Student: A lone phenylalanine sits in a loop between helices, amid a largely polar site. What protein is this?

Tutor: A helix-turn-helix transcriptional regulator from Staphylococcus, our target. Every structure and outcome we discuss is computed, with no experimental confirmation.

Student: The target sequence is: MKKGNKNFKLSNIRERNGFTQQKTADLLHITKQTYNSKENGHTDFTSTEMIKIAKTFNESLDTLFWEEKDNENVKRVV

The binder is an antibody Fv, numbered sequentially along each chain, starting as: VH: QVQLVQSGAEVKKPGASVKVSCKASGYTFTNSGINWVRQAPGQGLEWMGEILLKSGIIYYDEKFQGRVTMTRDTSISTAYMELSRLRSDDTAVYYCARRELRKSIIPDYWGQGTTVTVSS VL: DIQMTQSPSFLSASVGDRVTITCRASQSVEDELAWYQQKPEKAPKRLIYKASNLDSGVPSRFSGSGSGTEFTLTISSLQPEDFATYYCQQSDSLPSTFGQGTKLEIK

In silico complex, binder last:
Amino acid sequence: MKKGNKNFKLSNIRERNGFTQQKTADLLHITKQTYNSKENGHTDFTSTEMIKIAKTFNESLDTLFWEEKDNENVKRVV
Amino acid sequence: QVQLVQSGAEVKKPGASVKVSCKASGYTFTNSGINWVRQAPGQGLEWMGEILLKSGIIYYDEKFQGRVTMTRDTSISTAYMELSRLRSDDTAVYYCARRELRKSIIPDYWGQGTTVTVSS
Amino acid sequence: DIQMTQSPSFLSASVGDRVTITCRASQSVEDELAWYQQKPEKAPKRLIYKASNLDSGVPSRFSGSGSGTEFTLTISSLQPEDFATYYCQQSDSLPSTFGQGTKLEIK
């Protein structure tokens, strides 16, 4: 199993909104295991999944899914 | 003071619809979800669904698919649940229950309940 | 759907007794379990959330424990006002589900 980059912003916002990984997976119609893989960066969210998450948590896509490391290969923010 | 006040009792015929209101006060309405839970006479509690009050997103038990609608009006801090095509086994007390999004996924404050009786 | 099974369904006990009610989930709900007390003709009142956290204003004789699939509500010294029906609820998975309830009668 490969380790990925956990999306800590998503994880923190999800917990602050009172959502378990299981409940969030249920909303996206995927398994908890699949959701966990995506949140930990082993696989990617689809655009539809990202939009659903953003609406559910009332956050922008940038707040939830913008990777500062990828942004910093162009213009890094730390 | 968190308070949830529900609309009054309703008597309906089979096939009709009922819309129950839940007016919230004492907190910031949009920082919460409203759960709807019902209890048939002499029976246990049955979760129906939740509406997230800022986004308007709903999720519910699929057994109510096509029959339940959950809405809100943020300008008057009120949530609504509408159940259509009523049957006699929909007779129950219907509760709204708040959960605070930043504190818990489980409801903490409950409304007083709305009795809905479905009879011919 | 996660089935929540409470035991016992009915319990008769004396003032001062230690009472234990259990709740079993058909699959893990981690710690996302609450306990409610419901008195006749009243809305449920939350006692415990996240399996073991006591709600504000709830007497310390109430406690909760467990995780995963097995959970326990304990009343350490039963009082007359504890006559009620008790429910567990999981909110880890959709749909959220309740146990069938435990009716507690005081002898």

How do they meet?

Tutor: That phenylalanine, target F19, lies against heavy-chain L52 and Y59 of CDR-H2. CDR-H3 follows target R16 to G18, while CDR-L3 meets target T20 and the helix after it.

Student: In the first round, would heavy-chain L101→T with light-chain D92→N be a gain or a loss for binding?

Tutor: Neither one, as predicted, so the parent sequence, our best so far, stays. In CDR-H3, T101 only grazes the target, giving up leucine's packing against N17 and backbone hydrogen bond with G18. In CDR-L3, N92 keeps the hydrogen bonds to target T20 but loses contact with Q22 and K23.

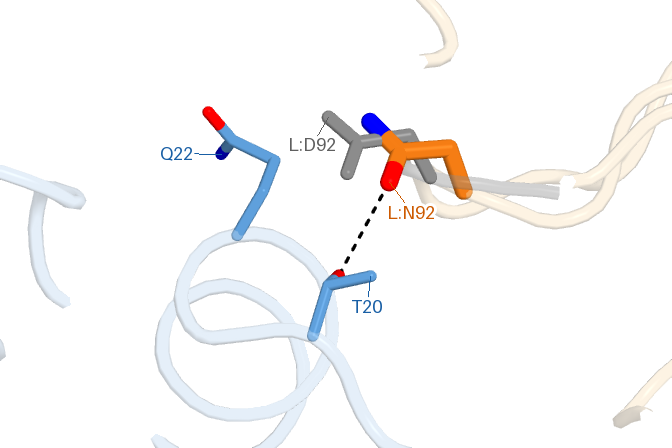
Light-chain D92→N is shown near target T20 and Q22, with the old side chain gray, the new one orange and target residues blue. The close-ups each come from a single predicted structure, whose polar contacts are dashed; the description keeps to bonds found in a majority of the models.

Student: How would light-chain S93→T change engagement with the target?

Tutor: It weakens predicted engagement. This CDR-L3 serine hydrogen-bonds to target D26. Threonine's extra methyl may crowd that arrangement, but the variant has no reliable pose to check.

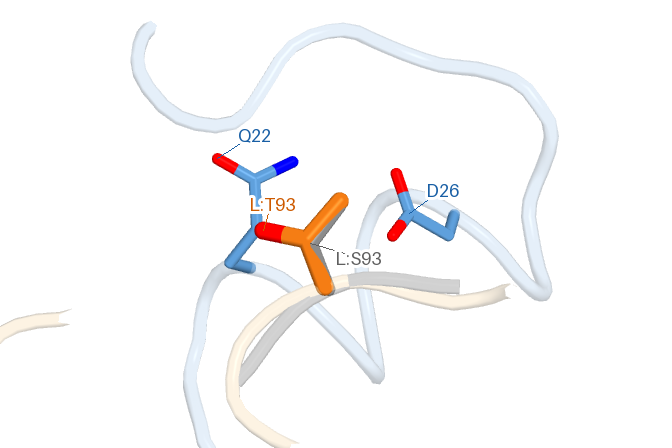
Light-chain S93→T is overlaid on the parent's pose near target Q22 and D26.

Student: Could heavy-chain E100→P with L101→Y give a tighter hold?

Tutor: No, a looser hold is expected. Heavy-chain E100 has no steady contact, but its neighbor L101 meets target N17 and G18. Proline restricts the backbone and tyrosine adds bulk; with the pose uncertain, either could be responsible.

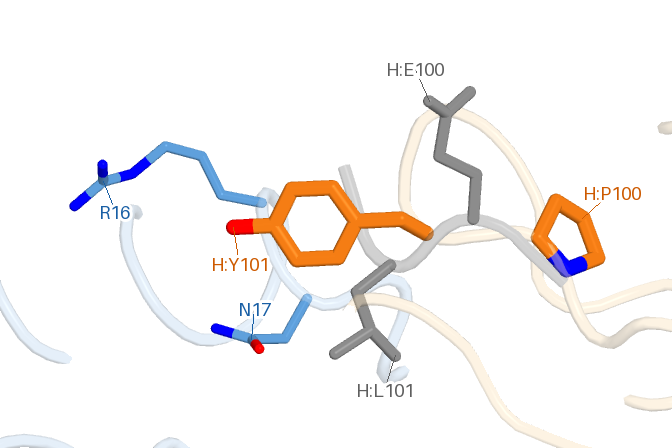
Heavy-chain E100→P and L101→Y appear with target R16 and N17.

Student: Would heavy-chain R99→K with light-chain D92→R be a gain or a loss?

Tutor: A predicted loss. In the parent, R99 of CDR-H3 hydrogen-bonds to the backbone of target N17, and light-chain D92 to target T20. The variant cannot be placed confidently. Lysine's shorter reach or new positive charge near target K23 might contribute.

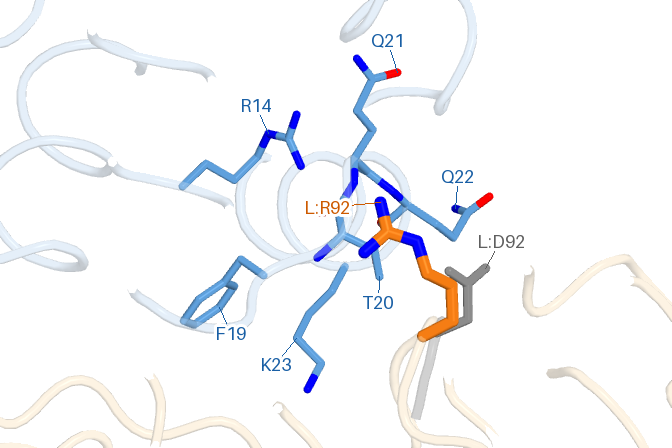
Light-chain D92→R is overlaid on the parent's pose near target T20, Q22 and K23.

Student: How would heavy-chain I57→V change engagement?

Tutor: It strengthens modelled engagement and enters the parent sequence. This CDR-H2 position rests against target K55 and T56 with either residue, while light-chain L94 loses touch with target L27. The smaller valine may fit more easily, though the contacts don't explain the gain.

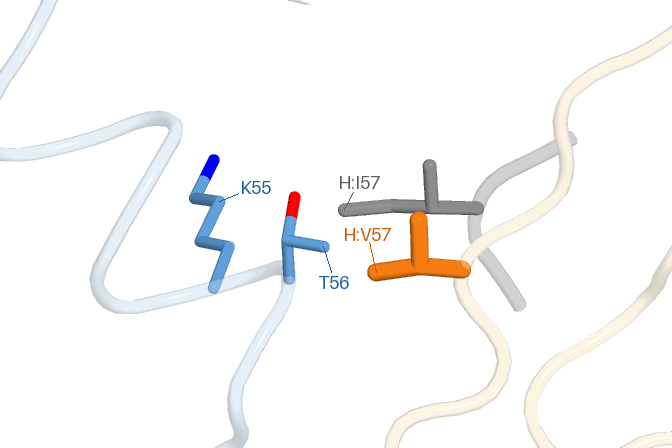
Heavy-chain I57→V appears with target K55 and T56.

Student: Could light-chain L94→I tighten the hold?

Tutor: Yes, a tighter hold is predicted, and it carries forward. Isoleucine keeps this CDR-L3 position's packing against target K23 and D26 and its backbone hydrogen bond to D26, and also reaches L27. Branching nearer the backbone seems to suit that helix face.

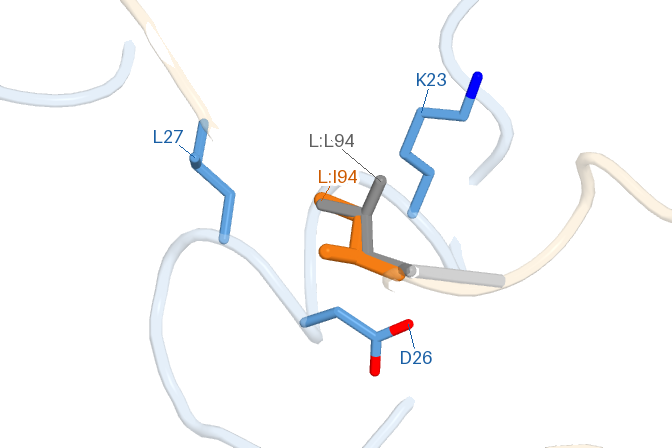
Light-chain L94→I appears with target K23, D26 and L27.

Student: Is heavy-chain R99→F a gain or a loss?

Tutor: A large predicted loss. Phenylalanine's ring cannot donate arginine's hydrogen bond to the backbone of target N17, which may be why no dependable pose emerges.

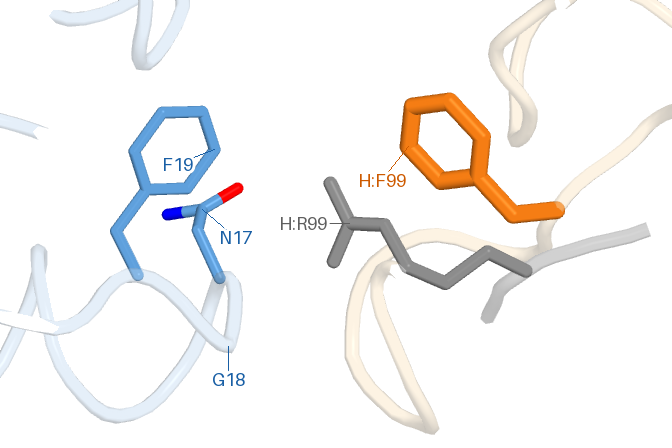
Heavy-chain R99→F appears with target N17, G18 and F19.

Student: What would light-chain I94→K do to engagement?

Tutor: It greatly weakens computed engagement. Isoleucine offers a compact nonpolar surface to target K23, D26 and L27. Lysine would put positive charge beside target K23, a plausible penalty, although the pose is unresolved.

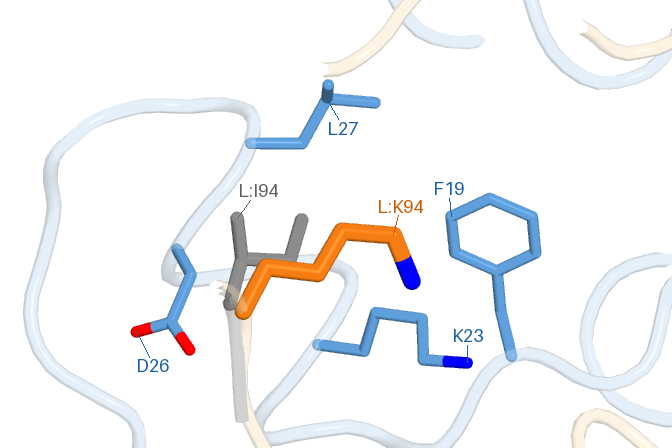
Light-chain I94→K is overlaid on the parent's pose near target F19, K23, D26 and L27.

Student: Could light-chain E30→D with I94→L hold more tightly?

Tutor: No, the predicted hold is looser. In CDR-L1, the shorter acid keeps the salt bridge to target K32. Leucine gives up target L27, and light-chain S91 loses a backbone hydrogen bond to target K23. That fits the earlier preference for isoleucine, though aspartate may share the cost.

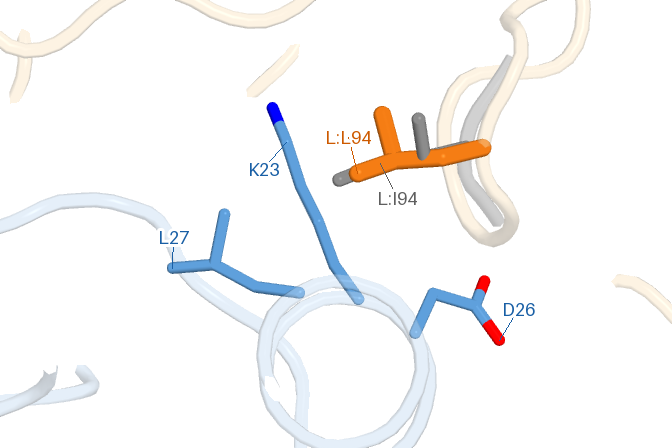
Light-chain I94→L appears with target K23, D26 and L27.

Student: Would light-chain D92→T be a gain or a loss?

Tutor: A large loss in predicted binding. The backbone bonds to target T20 and K23 survive, but the side-chain hydrogen bond to T20 goes. Light-chain E32 also leaves target T20, and heavy-chain R102 approaches the similarly charged target R16. Threonine's branching may shift the fit.

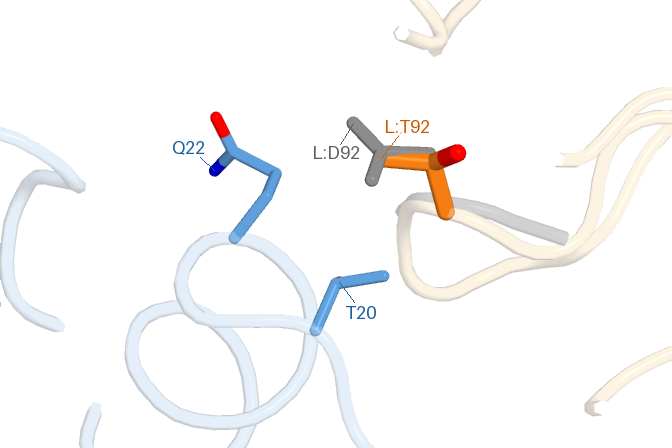
Light-chain D92→T appears with target T20 and Q22.

Student: How would heavy-chain S55→E affect engagement?

Tutor: It sharply weakens modelled engagement. This CDR-H2 serine only brushes target K55, T56 and N58, whereas glutamate lies against N58. That alone doesn't explain the drop; perhaps confining a charge without a partner is costly.

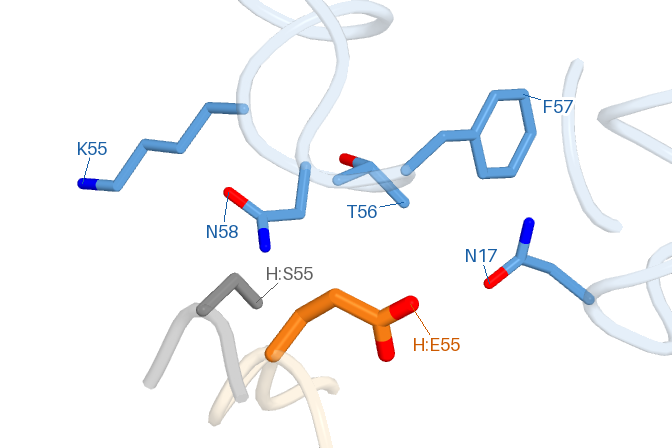
Heavy-chain S55→E appears with target residues including K55, T56 and N58.

Student: Could heavy-chain Y59→V with light-chain I94→E give a tighter hold?

Tutor: No, a far looser one is expected. Both original residues cover target L27, and the tyrosine also meets target F19. Shrinking one and charging the other probably spoils this hydrophobic patch, but there is no trustworthy pose, and their effects cannot be separated.

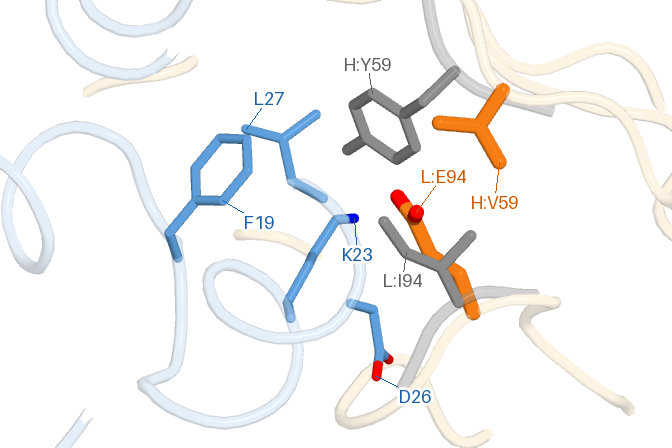
Heavy-chain Y59→V and light-chain I94→E appear with target F19, K23, D26 and L27.

Student: Would heavy-chain Y59→F with L101→Y be a gain or a loss?

Tutor: A computed loss. Phenylalanine keeps target F19 and L27 and adds K23, while the new tyrosine rests on target N17, which leucine only skims in this parent. Target K23 gains a salt bridge with heavy-chain E50 but loses its bond to light-chain S91. Added contacts need not mean a better design.

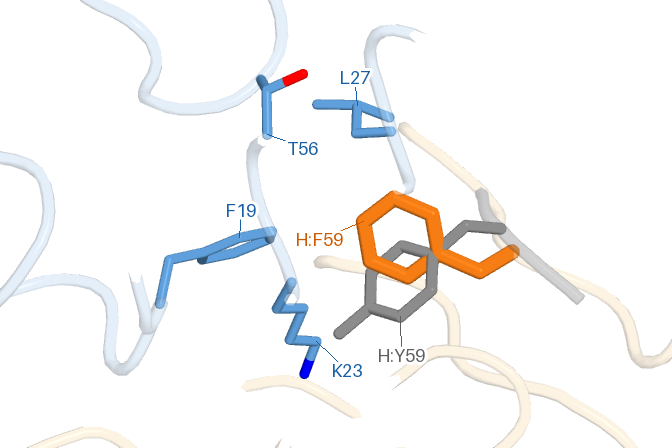
Heavy-chain Y59→F appears with target F19, K23, L27 and T56.

Student: How would heavy-chain I105→G change engagement?

Tutor: It strengthens predicted engagement and joins the parent sequence. By now this CDR-H3 isoleucine has no steady contact, and glycine only grazes target G18 and K23. However, heavy-chain L101 regains its backbone bond with target G18, and light-chain S91 adds a hydrogen bond to target K23. Glycine may let the loop settle, even though heavy-chain R102 nears target R16.

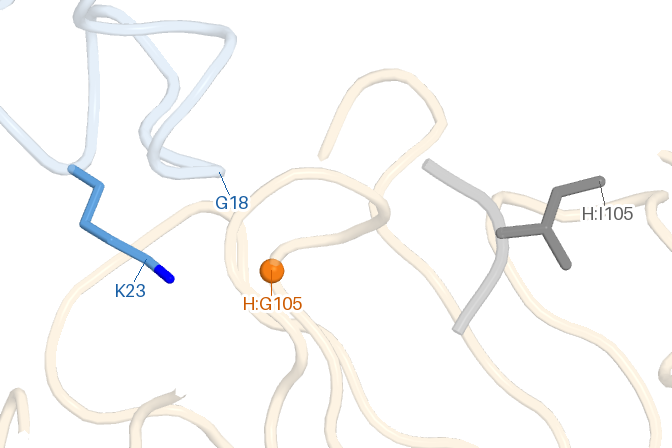
Heavy-chain I105→G appears near target G18 and K23, with the old binder overlaid on the new pose.

Student: Could heavy-chain R99→H tighten the hold?

Tutor: No, the modelled hold is much looser. Histidine scarcely reaches target N17, so that hydrogen bond disappears, as does the one from heavy-chain L101 to target G18. CDR-H2 also loses some packing. Arginine's reach and hydrogen bonding apparently outweigh its closeness to positive target K23.

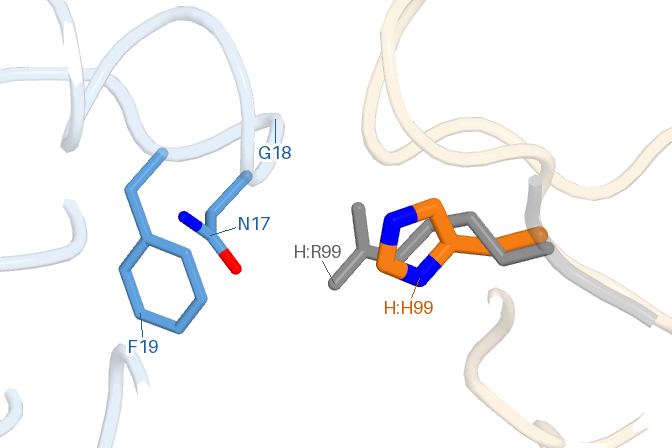
Heavy-chain R99→H appears with target N17, G18 and F19.

Student: Would heavy-chain I58→A with I106→S be a gain or a loss?

Tutor: A predicted gain, and both carry forward. Neither position, in CDR-H2 and CDR-H3 respectively, steadily touches the target before or after, so the effect looks indirect and neither earns sole credit. Heavy-chain S55 now hydrogen-bonds to the backbone of target T56 and replaces heavy-chain K54 against target N58. Light-chain I94 recovers a lapsed contact with target L27, while light-chain S91 loses its bonds to target K23.

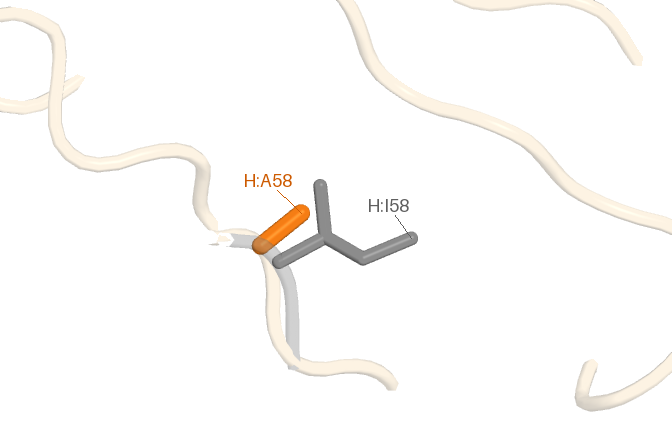
Heavy-chain I58→A is shown with no target residue close enough to draw.

Student: How would light-chain D92→G change engagement?

Tutor: It leaves predicted engagement about unchanged, so the parent sequence keeps aspartate. Glycine loses the side-chain contacts with target T20 and Q22 but retains the backbone bonds to T20 and K23. New bonds from heavy-chain E50 and Y59 to target K23 may compensate. The missing side-chain bond therefore seems insufficient to explain the threonine round.

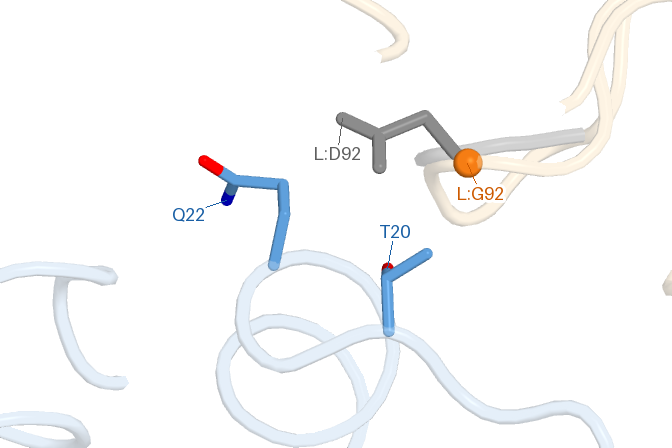
Light-chain D92→G appears with target T20 and Q22.

Student: Could heavy-chain R99→D with light-chain D92→L give a tighter hold?

Tutor: No, a far looser hold is predicted. Aspartate loses target N17, and leucine keeps the backbone bonds but not the side-chain bond to target T20. Hydrogen bonds to target G18 and D26 also go, along with light-chain I94's packing against target L27. Other rounds make arginine's removal a suspect, but this pair doesn't isolate it.

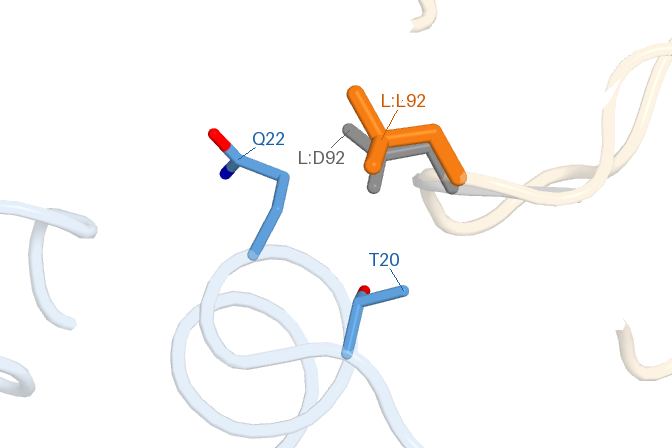
Light-chain D92→L appears with target T20 and Q22.

Student: Which design comes out best overall?

Tutor: The one with heavy-chain I57→V, I58→A, I105→G and I106→S, plus light-chain L94→I. It ranks far above the start, with a confidently predicted interface: VH: QVQLVQSGAEVKKPGASVKVSCKASGYTFTNSGINWVRQAPGQGLEWMGEILLKSGVAYYDEKFQGRVTMTRDTSISTAYMELSRLRSDDTAVYYCARRELRKSGSPDYWGQGTTVTVSS VL: DIQMTQSPSFLSASVGDRVTITCRASQSVEDELAWYQQKPEKAPKRLIYKASNLDSGVPSRFSGSGSGTEFTLTISSLQPEDFATYYCQQSDSIPSTFGQGTKLEIK

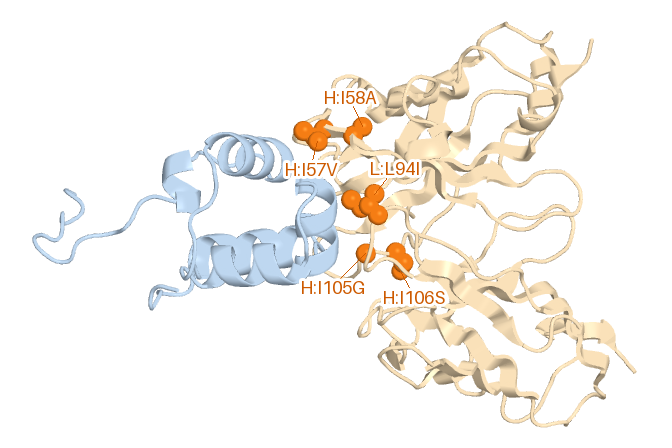
The whole final complex shows the target in pale blue, the binder in pale orange and side chains that differ from the start as orange spheres.

Student: What does this target want from a binder?

Tutor: The predictions favor hydrogen bonds along the target's backbone from R16 to G18, supplied by the long side chain of heavy-chain R99 and the backbones of heavy-chain L101 and R102. They favor nonpolar cover over target F19 and L27, from heavy-chain L52, aromatic heavy-chain Y59 and branched light-chain I94. Small hydroxyl side chains suit light-chain 93, facing target D26, and heavy-chain 55, facing target T56, while an acid at light-chain 30 pairs with target K32. Light-chain 92 bonds through its backbone and accepts aspartate or glycine. Smaller residues fare better at heavy-chain 57 and 105, and at 58 and 106 together.

They disfavor replacing heavy-chain R99, putting charge at light-chain 94 or glutamate at heavy-chain 55, and using threonine at light-chain 92 or 93.